User: The target is the large ribosomal RNA subunit accumulation protein YceD from Moraxella.

Target sequence: MTAPTHQSATLPQNIAFDKWADIGFTWQGDVPVTALPRLAGQVIASDDVLSVALTLARQDKILWLTYDVKAVLSVACQRCLDSMPVDVSGNYRMAILESENKIGYLEALDETADYVLLDEICPNGKKILPVADMLEDELLLAIPLSPRHDDCDMHTDSVGDVADKPAENPFAVLGQLKGKLSG

Starting minibinder: SRSGLFGPSLVTNYETFDIHIRITDPDGRVVVDITVYASKSPEPFPTMRLLILFVRKWVNFLRRNRDSDLVEDYIEEFEEDLYKFLDKYGFEIL

Predicted complex (target, then binder):
């Protein structure tokens, strides 16, 4: 009998760091947007569903939290106010560091890696990773701050937001090279 | 203390705080020096964690690109997006 992946019907909310950090943890399933209440507040269509694969694994002495997401979310275009698709599909990868002392090691290993400190996400020494909230954080950051269709007619006084044009940034689809390359 | 990239510890009672970001090159010359004063009202912890992550991802990007010909454009974009982020998530800029 092989040890199964964690195949619960719902996205795990929390993962105990001390129990799973060295063993590893995997989960895969469909996540309705309504299960992510902060994200649900940003979308128009409440029936959007995300395909999510979650992995917690230590590699090269670094604990990695990875989400593979396939989803297109329906948000309001800031210019015309009609629904627009935002593709948040991608690989979201975060190094979880127990202290600032590990930043130099991580940067030497992979200078492009994003990281968080454990005490930024797990207050007061409780080592419980809020993996559903962290997924939600990544997805919220993946939605443009001012979503706009590439080619829609401006029919309102949205001229006040003219400075909101797409630009290269660290959040433009976190796998922006992967997304374009379809890694 | 934990006043490096972010100011002091998170205050959970909706009081004011500052965001202070300073990035130097290897010679100690300041490349980025940004301070924003703000206050928070709707949800202290989950919204503050999102702000910390937003700023951390930008700071990491700016550090990696501090020698880029485009670094000043990136700094300008960061400042614009920071103000949009604060407005979107219910922070009041002071």
């Amino acid at each position: 009998m092989t040890a199964p992946t964690h195949q619960s019907a719902t996205l795990p909310q929390n993962i105990a760091f001390d129990k799973w950090a060295d063993i590893g943890f995997t989960w895969q399933g469909d996540v309705p947007v309504t299960a992510l209440p902060r994200l649900a507040g940003q979308v128009i269509a409440s029936d959007d569903v995300l395909s999510v694969a979650l992995t917690l694994a230590r590699q090269d002495k670094i604990l990695w939290l990875t989400y593979d997401v396939k989803a297109v979310l329906s948000v309001a275009c800031q210019r015309c106010l009609d629904s627009m698709p935002v593709d948040v599909s991608g690989n979201y990868r975060m190094a979880i560091l127990e202290s600032e002392n590990k930043i130099g090691y991580l940067e030497a290993l992979d200078e492009t890696a994003d990281y968080v400190l454990l005490d930024e996400i797990c207050p007061n020494g409780k080592k419980i990773l809020p993996v559903a909230d962290m997924l939600e954080d990544e997805l919220l950051l993946a939605i443009p701050l001012s979503p706009r269709h590439d080619d829609c007619d401006m029919h309102t006084d949205s001229v006040g937001d003219v400075a909101d044009k797409p630009a290269e940034n660290p959040f433009a689809v976190l796998g922006q090279l992967k997304g374009k390359l379809s890694g | 203390s934990r006043s490096g990239l972010f100011g002091p510890s998170l205050v959970t009672n909706y009081e004011t705080f500052d965001i202070h970001i300073r990035i130097t090159d290897p010679d100690g010359r300041v490349v980025v020096d940004i301070t924003v004063y703000a206050s928070k009202s709707p949800e202290p912890f989950p919204t503050m964690r999102l702000l910390i992550l937003f700023v951390r991802k930008w700071v990491n990007f700016l550090r990696r690109n501090r020698d880029s010909d485009l670094v000043e454009d990136y700094i300008e974009e960061f400042e614009e997006d920071l103000y949009k982020f604060l407005d979107k998530y219910g922070f009041e800029i002071l």

Expert: Every structure and outcome here is a model's prediction, not an experimental measurement.

User: The first trial is Phe45Thr, in the binder's first helix, where the phenylalanine has no steady target contact. Does the swap damage binding?

Expert: It doesn't; predicted binding improves, and this variant becomes the reference, the design to beat. Thr45 has no steady partner either, so the contacts don't explain the gain.

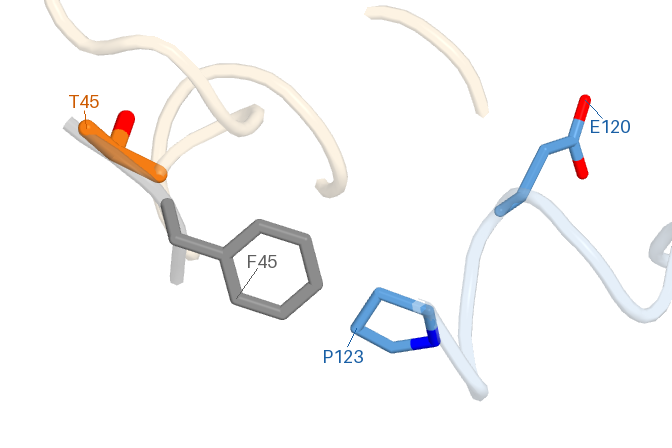
Phe45Thr near target Glu120 and Pro123, with the old side chain gray, the new one orange and target residues blue. Here and below, any dashes link polar atoms that lie close in one sampled model; the text follows the consensus of the predictions, so the two can differ.

User: Next come Glu43Ile and Lys57Arg. Loop residue Glu43 rests on target Pro123. Lys57, in the first helix, forms salt bridges with target Asp114 and Glu138 and lies against Leu141 and Phe171. Is this variant worse at binding than the reference?

Expert: No, they're predicted to be comparable, so the reference stays. Ile43 meets target Cys122 and Pro123. Arg57 keeps both salt bridges but leaves the hydrophobic pair. The pose shifts, and binder Phe54 and Trp58 lose target Phe171 and Pro170, respectively. Gains and losses may cancel.

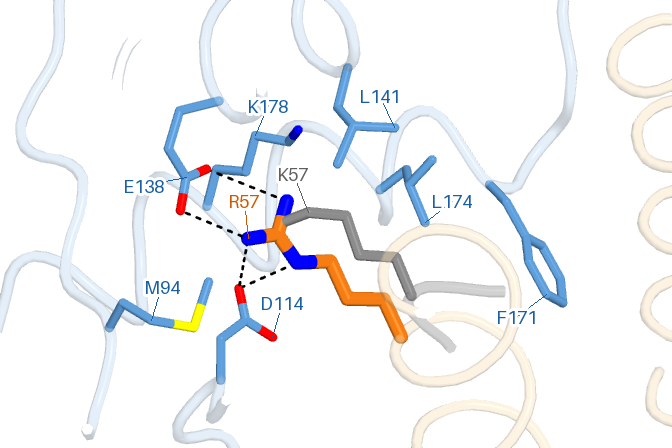
Lys57Arg among target Asp114, Glu138, Leu141 and Phe171.

User: Lys84, in the binder's second helix, grazes target Leu145 and Ser146. Could Lys84Ile give a tighter hold?

Expert: No, the modelled hold stays similar, and the swap isn't kept. Isoleucine settles against target Leu145, a reasonable hydrophobic match that apparently adds little.

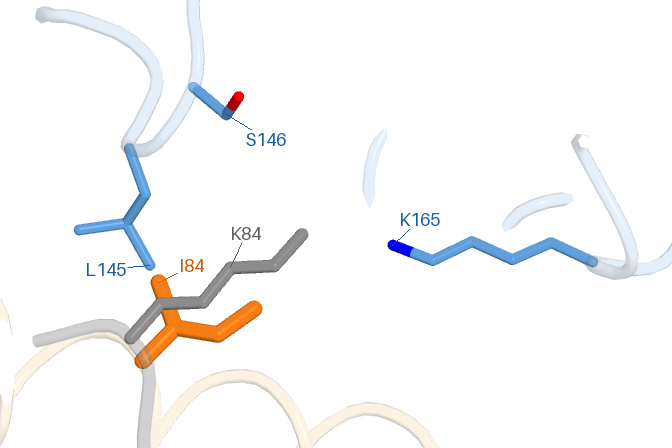
Lys84Ile beside target Leu145 and Ser146.

User: Asn60, in the binder's first helix, brushes target Ala113 and Asp114, while Lys84 still skims Leu145 and Ser146. How does predicted affinity change with Asn60Gln and Lys84Leu?

Expert: Predicted affinity holds steady, and neither swap is kept. The longer Gln60 reaches target Thr112, and Leu84 only grazes target Leu145. Binder Trp58 loses target Phe171, and binder Phe61 loses target Glu168, possibly offsetting the new contact.

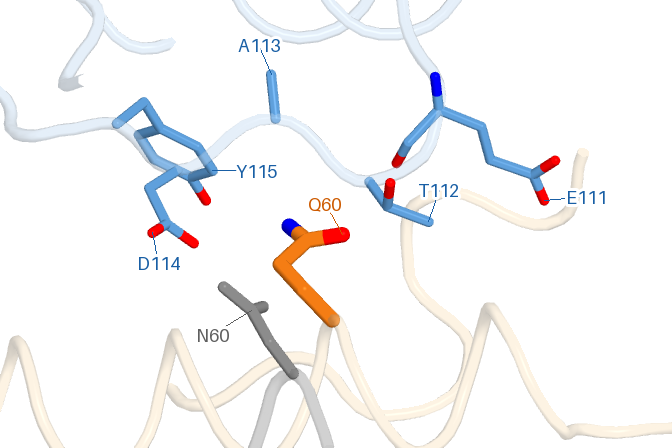
Asn60Gln near target Thr112, Ala113 and Asp114.

User: Does Lys84Gln, replacing that same light contact with target Leu145 and Ser146, damage binding?

Expert: It doesn't; predicted binding is stable, and the reference stands. Glutamine lies against target Leu145. Charged, polar and hydrophobic side chains fare alike here, suggesting a tolerant position.

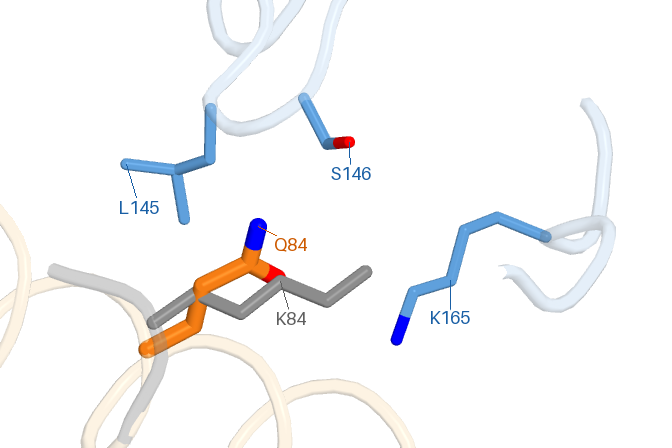
Lys84Gln beside target Leu145 and Ser146.

User: Now Arg64Met with Glu77Asp. Arg64, in the first helix, leans on target Thr112, and Glu77, in the second, skims target Glu168 and Asn169. Is this variant worse than the reference?

Expert: No, it's predicted to bind better and becomes the reference. Met64 keeps the Thr112 contact, while Asp77 has no steady partner. In a shifted pose, binder Asn60 rests against target Thr112 and hydrogen-bonds to its backbone, though binder Phe61 leaves target Glu168. An uncharged methionine may seat the helix better on the Thr112 loop, but neither swap can be credited alone.

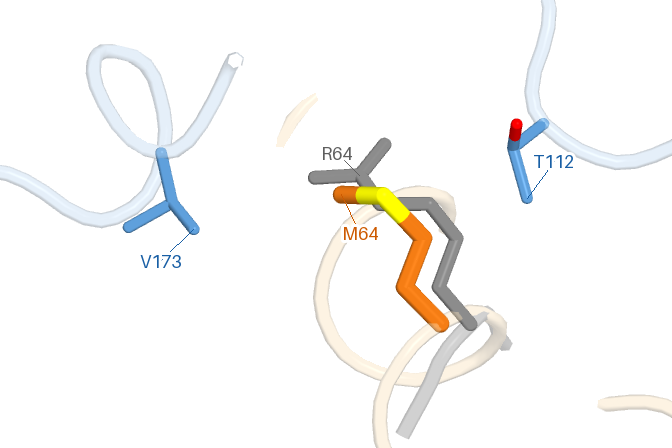
Arg64Met near target Thr112 and Val173, with the old binder laid onto the new pose.

User: Consider Pro44Lys, Arg56Phe and Trp58Phe, all in the first helix. Pro44 brushes target Asp119 and Glu120. Arg56 lies against target Tyr115, hydrogen-bonds to its backbone and forms a salt bridge with Glu120. Trp58 covers target Pro170 and Phe171. Could these swaps tighten the hold?

Expert: No, the predicted hold is looser, so they are dropped. The pose shifts, and Lys44 only grazes target Asp119. Phe56 just reaches target Tyr115, and its ring can supply neither of arginine's polar links. Phe58 moves to target Leu174. Those lost links and the changed aromatic packing are plausible causes, but this trial can't separate them.

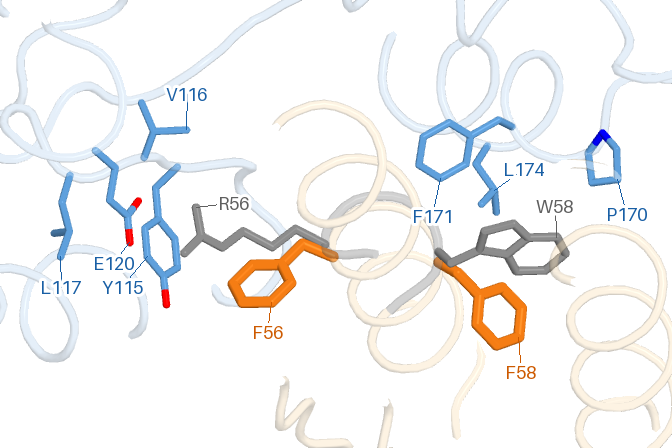
Arg56Phe and Trp58Phe with target Tyr115, Glu120, Pro170, Phe171 and Leu174.

User: Phe54, in the binder's first helix, nestles among target Leu141, Leu145 and Phe171. Lys88, in the second, hydrogen-bonds to target Gln42. What do Phe54Asp and Lys88Glu do to predicted affinity?

Expert: Predicted affinity falls steeply, and the reference stays. No reliable bound arrangement emerges, so there are no new contacts to read. Placing a carboxylate in a hydrophobic patch is probably costly, though the charge reversal at 88 may contribute.

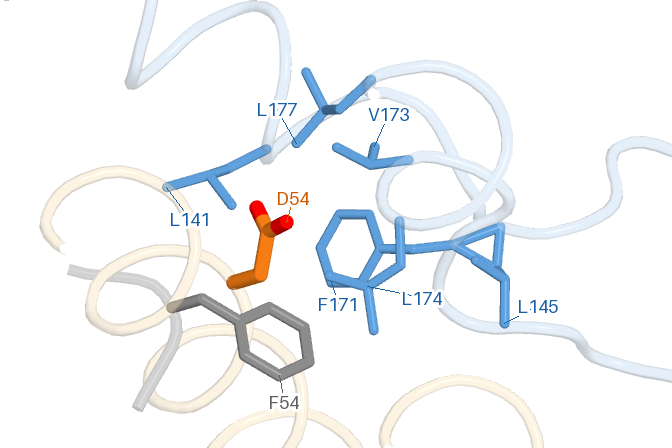
Phe54Asp with target Leu141, Leu145 and Phe171.

User: Binder Thr45 has no steady target contact. Does returning to phenylalanine, Thr45Phe, damage binding in this reference?

Expert: It does; predicted binding suffers, so Thr45 stays. The ring lands on target Arg38 and the pose shifts. Binder Asn60 loses its packing against target Thr112, and binder Arg66 loses its salt bridge to target Glu111. Here the ring may favor a placement that costs contacts farther along the binder.

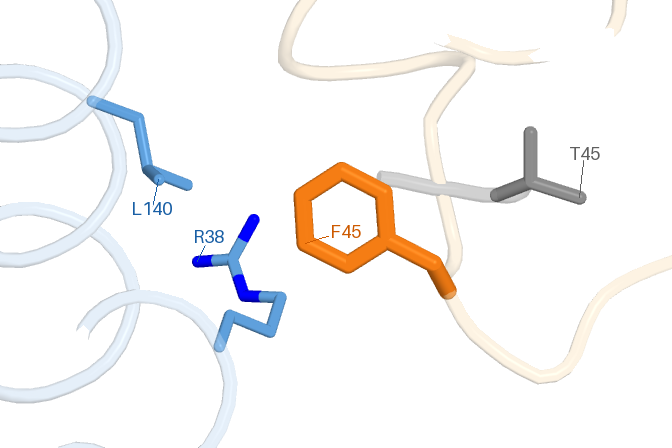
Thr45Phe near target Arg38 and Leu140, with the old binder laid onto the new pose.

User: Asp81 and Phe85, in the binder's second helix, both rest on target Leu145. Is a variant with Asp81Pro and Phe85Tyr worse than the reference?

Expert: Yes, it's predicted to be far worse and is discarded. Both residues leave Leu145 as the pose shifts: Pro81 meets target Pro170 and Val173, and Tyr85 meets target Pro170 and Phe171. Binder Phe54 also loses target Leu141. Proline may distort the helix, and tyrosine's hydroxyl may suit the leucine poorly, but neither is tested alone.

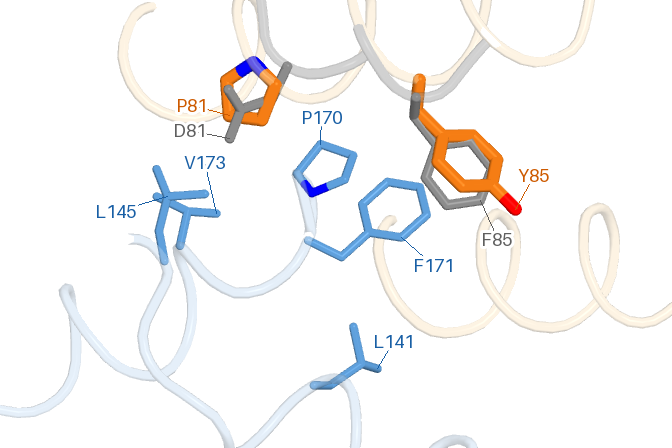
Asp81Pro and Phe85Tyr with target Leu145, Pro170, Phe171 and Val173.

User: Binder Arg56 holds target Tyr115 through packing and a backbone hydrogen bond, and Glu120 through a salt bridge. Could Arg56Met tighten the hold?

Expert: No, the computed hold is looser, and arginine stays. In a shifted pose, methionine lies against target Asp114 and Tyr115 but makes neither polar link. Packing alone seems insufficient here, which also fits the trial containing Phe56.

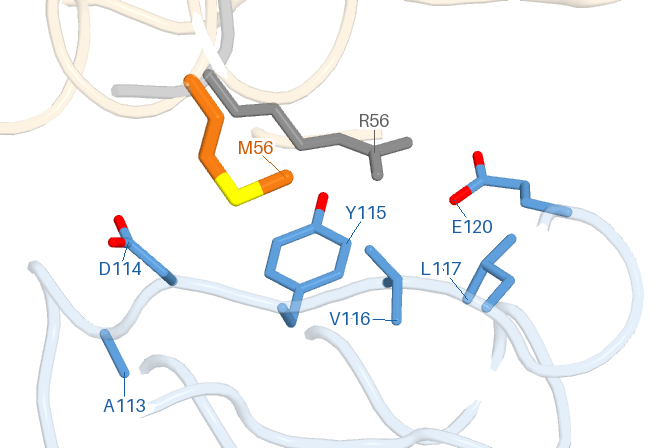
Arg56Met near target Asp114, Tyr115 and Glu120.

User: Phe61, in the binder's first helix, sits on target Pro170, and Lys84 brushes target Leu145 and Ser146. Describe the change in predicted affinity from Phe61Tyr with Lys84Ile.

Expert: Predicted affinity rises, and both swaps enter the reference. Tyr61 keeps the ring against target Pro170, while Ile84 presses on target Leu145. Lys84Ile alone makes little difference in an earlier reference, which points to tyrosine or the combination, although the contacts show no clear job for the added hydroxyl.

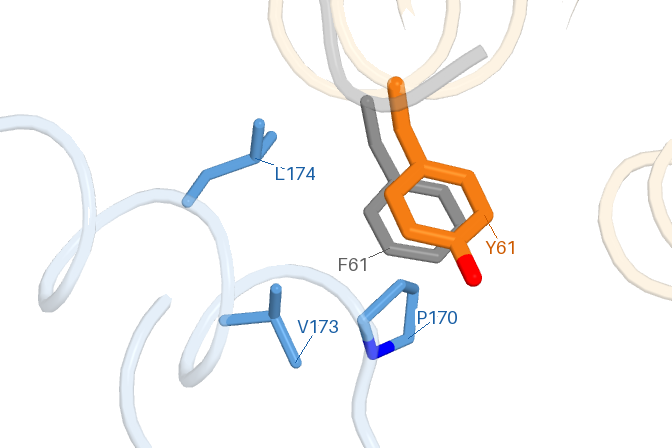
Phe61Tyr beside target Pro170, Val173 and Leu174.

User: Does Phe54Asp alone damage binding? It replaces the ring lying against target Leu141, Leu145 and Phe171.

Expert: It does; predicted binding suffers greatly, so Phe54 stays. Aspartate retains only target Leu141, and the pose shifts. Binder Ile52 loses target Glu120, binder Leu53 loses target Met94, and binder Arg56 loses its hydrogen bond to target Tyr115. This swap suffices for a large loss, probably because a small charged group cannot replace a ring among hydrophobic side chains.

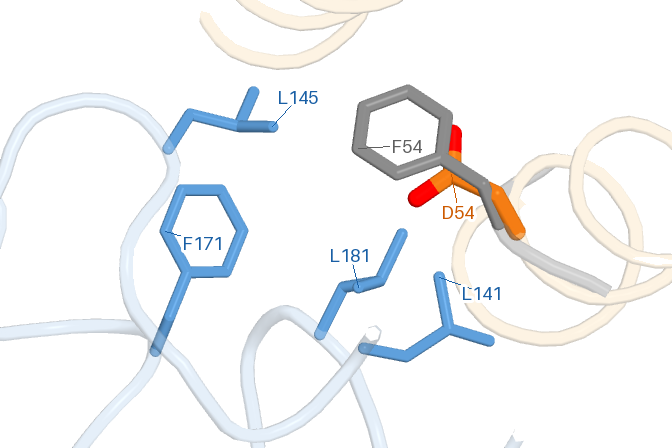
Phe54Asp with target Leu141, Leu145, Phe171 and Leu181.

User: Next are Gly7Arg, in the binder's first strand, Thr45Phe and Asp77Glu. None of the old residues has a steady target contact. Is this variant worse than the reference?

Expert: No, it's predicted to be better, and all three are carried forward. Arg7 forms a salt bridge with target Glu107, which binder Arg2 gives up. Phe45 now lies against target Glu120, Ile121 and Pro123, and Glu77 grazes target Pro170. Since Thr45Phe alone lowers predicted binding in an earlier reference, its effect may depend on its surroundings. No single swap gets the credit.

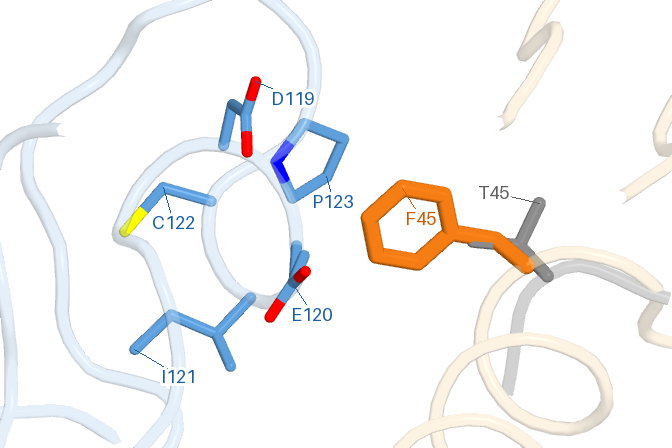
Thr45Phe beside target Glu120, Ile121 and Pro123.

User: With binder Phe45 against target Glu120, Ile121 and Pro123, could Phe45Ile give a tighter hold?

Expert: No, the predicted hold stays similar, and Phe45 remains. Isoleucine merely brushes target Pro123, so the ring's broader contact seems to contribute little.

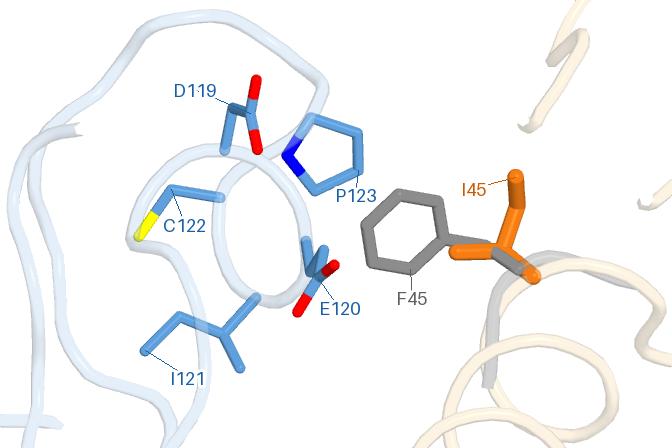
Phe45Ile beside target Glu120, Ile121 and Pro123.

User: Which design is best overall, and what does this target want from a binder?

Expert: The best is the current reference: SRSGLFRPSLVTNYETFDIHIRITDPDGRVVVDITVYASKSPEPFPTMRLLILFVRKWVNYLRMNRDSDLVEDYIEEFEEDLYIFLDKYGFEIL

It differs from the start by Gly7Arg, Phe61Tyr, Arg64Met and Lys84Ile. It is predicted to bind far better, with a confidently modelled interface.

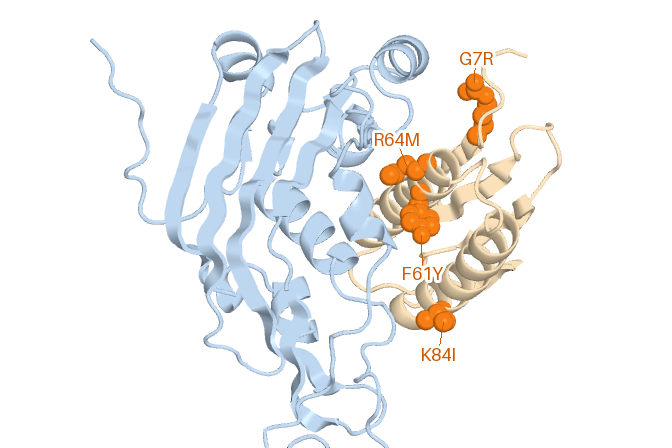
The final complex, with the target pale blue, the binder pale orange and side chains that differ from the start as orange spheres.

The predictions favor a first helix with a hydrophobic center. Binder Phe54 supplies a large nonpolar ring for target Leu141, Leu145 and Phe171, with binder Leu50 and Leu53 alongside. The binder's aromatic Trp58 and Tyr61 cover the region around target Pro170, and its Met64 meets target Thr112 and Leu174.

Around that center, they favor positive side chains facing the target's acids. The evidence is clearest for binder Arg56 with target Glu120. The final model also pairs binder Lys57 with target Asp114 and Glu138, binder Arg49 with target Asp137, and binder Arg7 and Arg63 with target Glu107, while binder Asn60 hydrogen-bonds to the target's Thr112 loop.

On the binder's second helix, Asp81, Ile84 and Phe85 gather around target Leu145. Position 84 tolerates varied chemistry, and the preference at position 45 appears to depend on context. The predictions disfavor an acid at 54, a nonpolar replacement for Arg56, and proline at 81 combined with tyrosine at 85.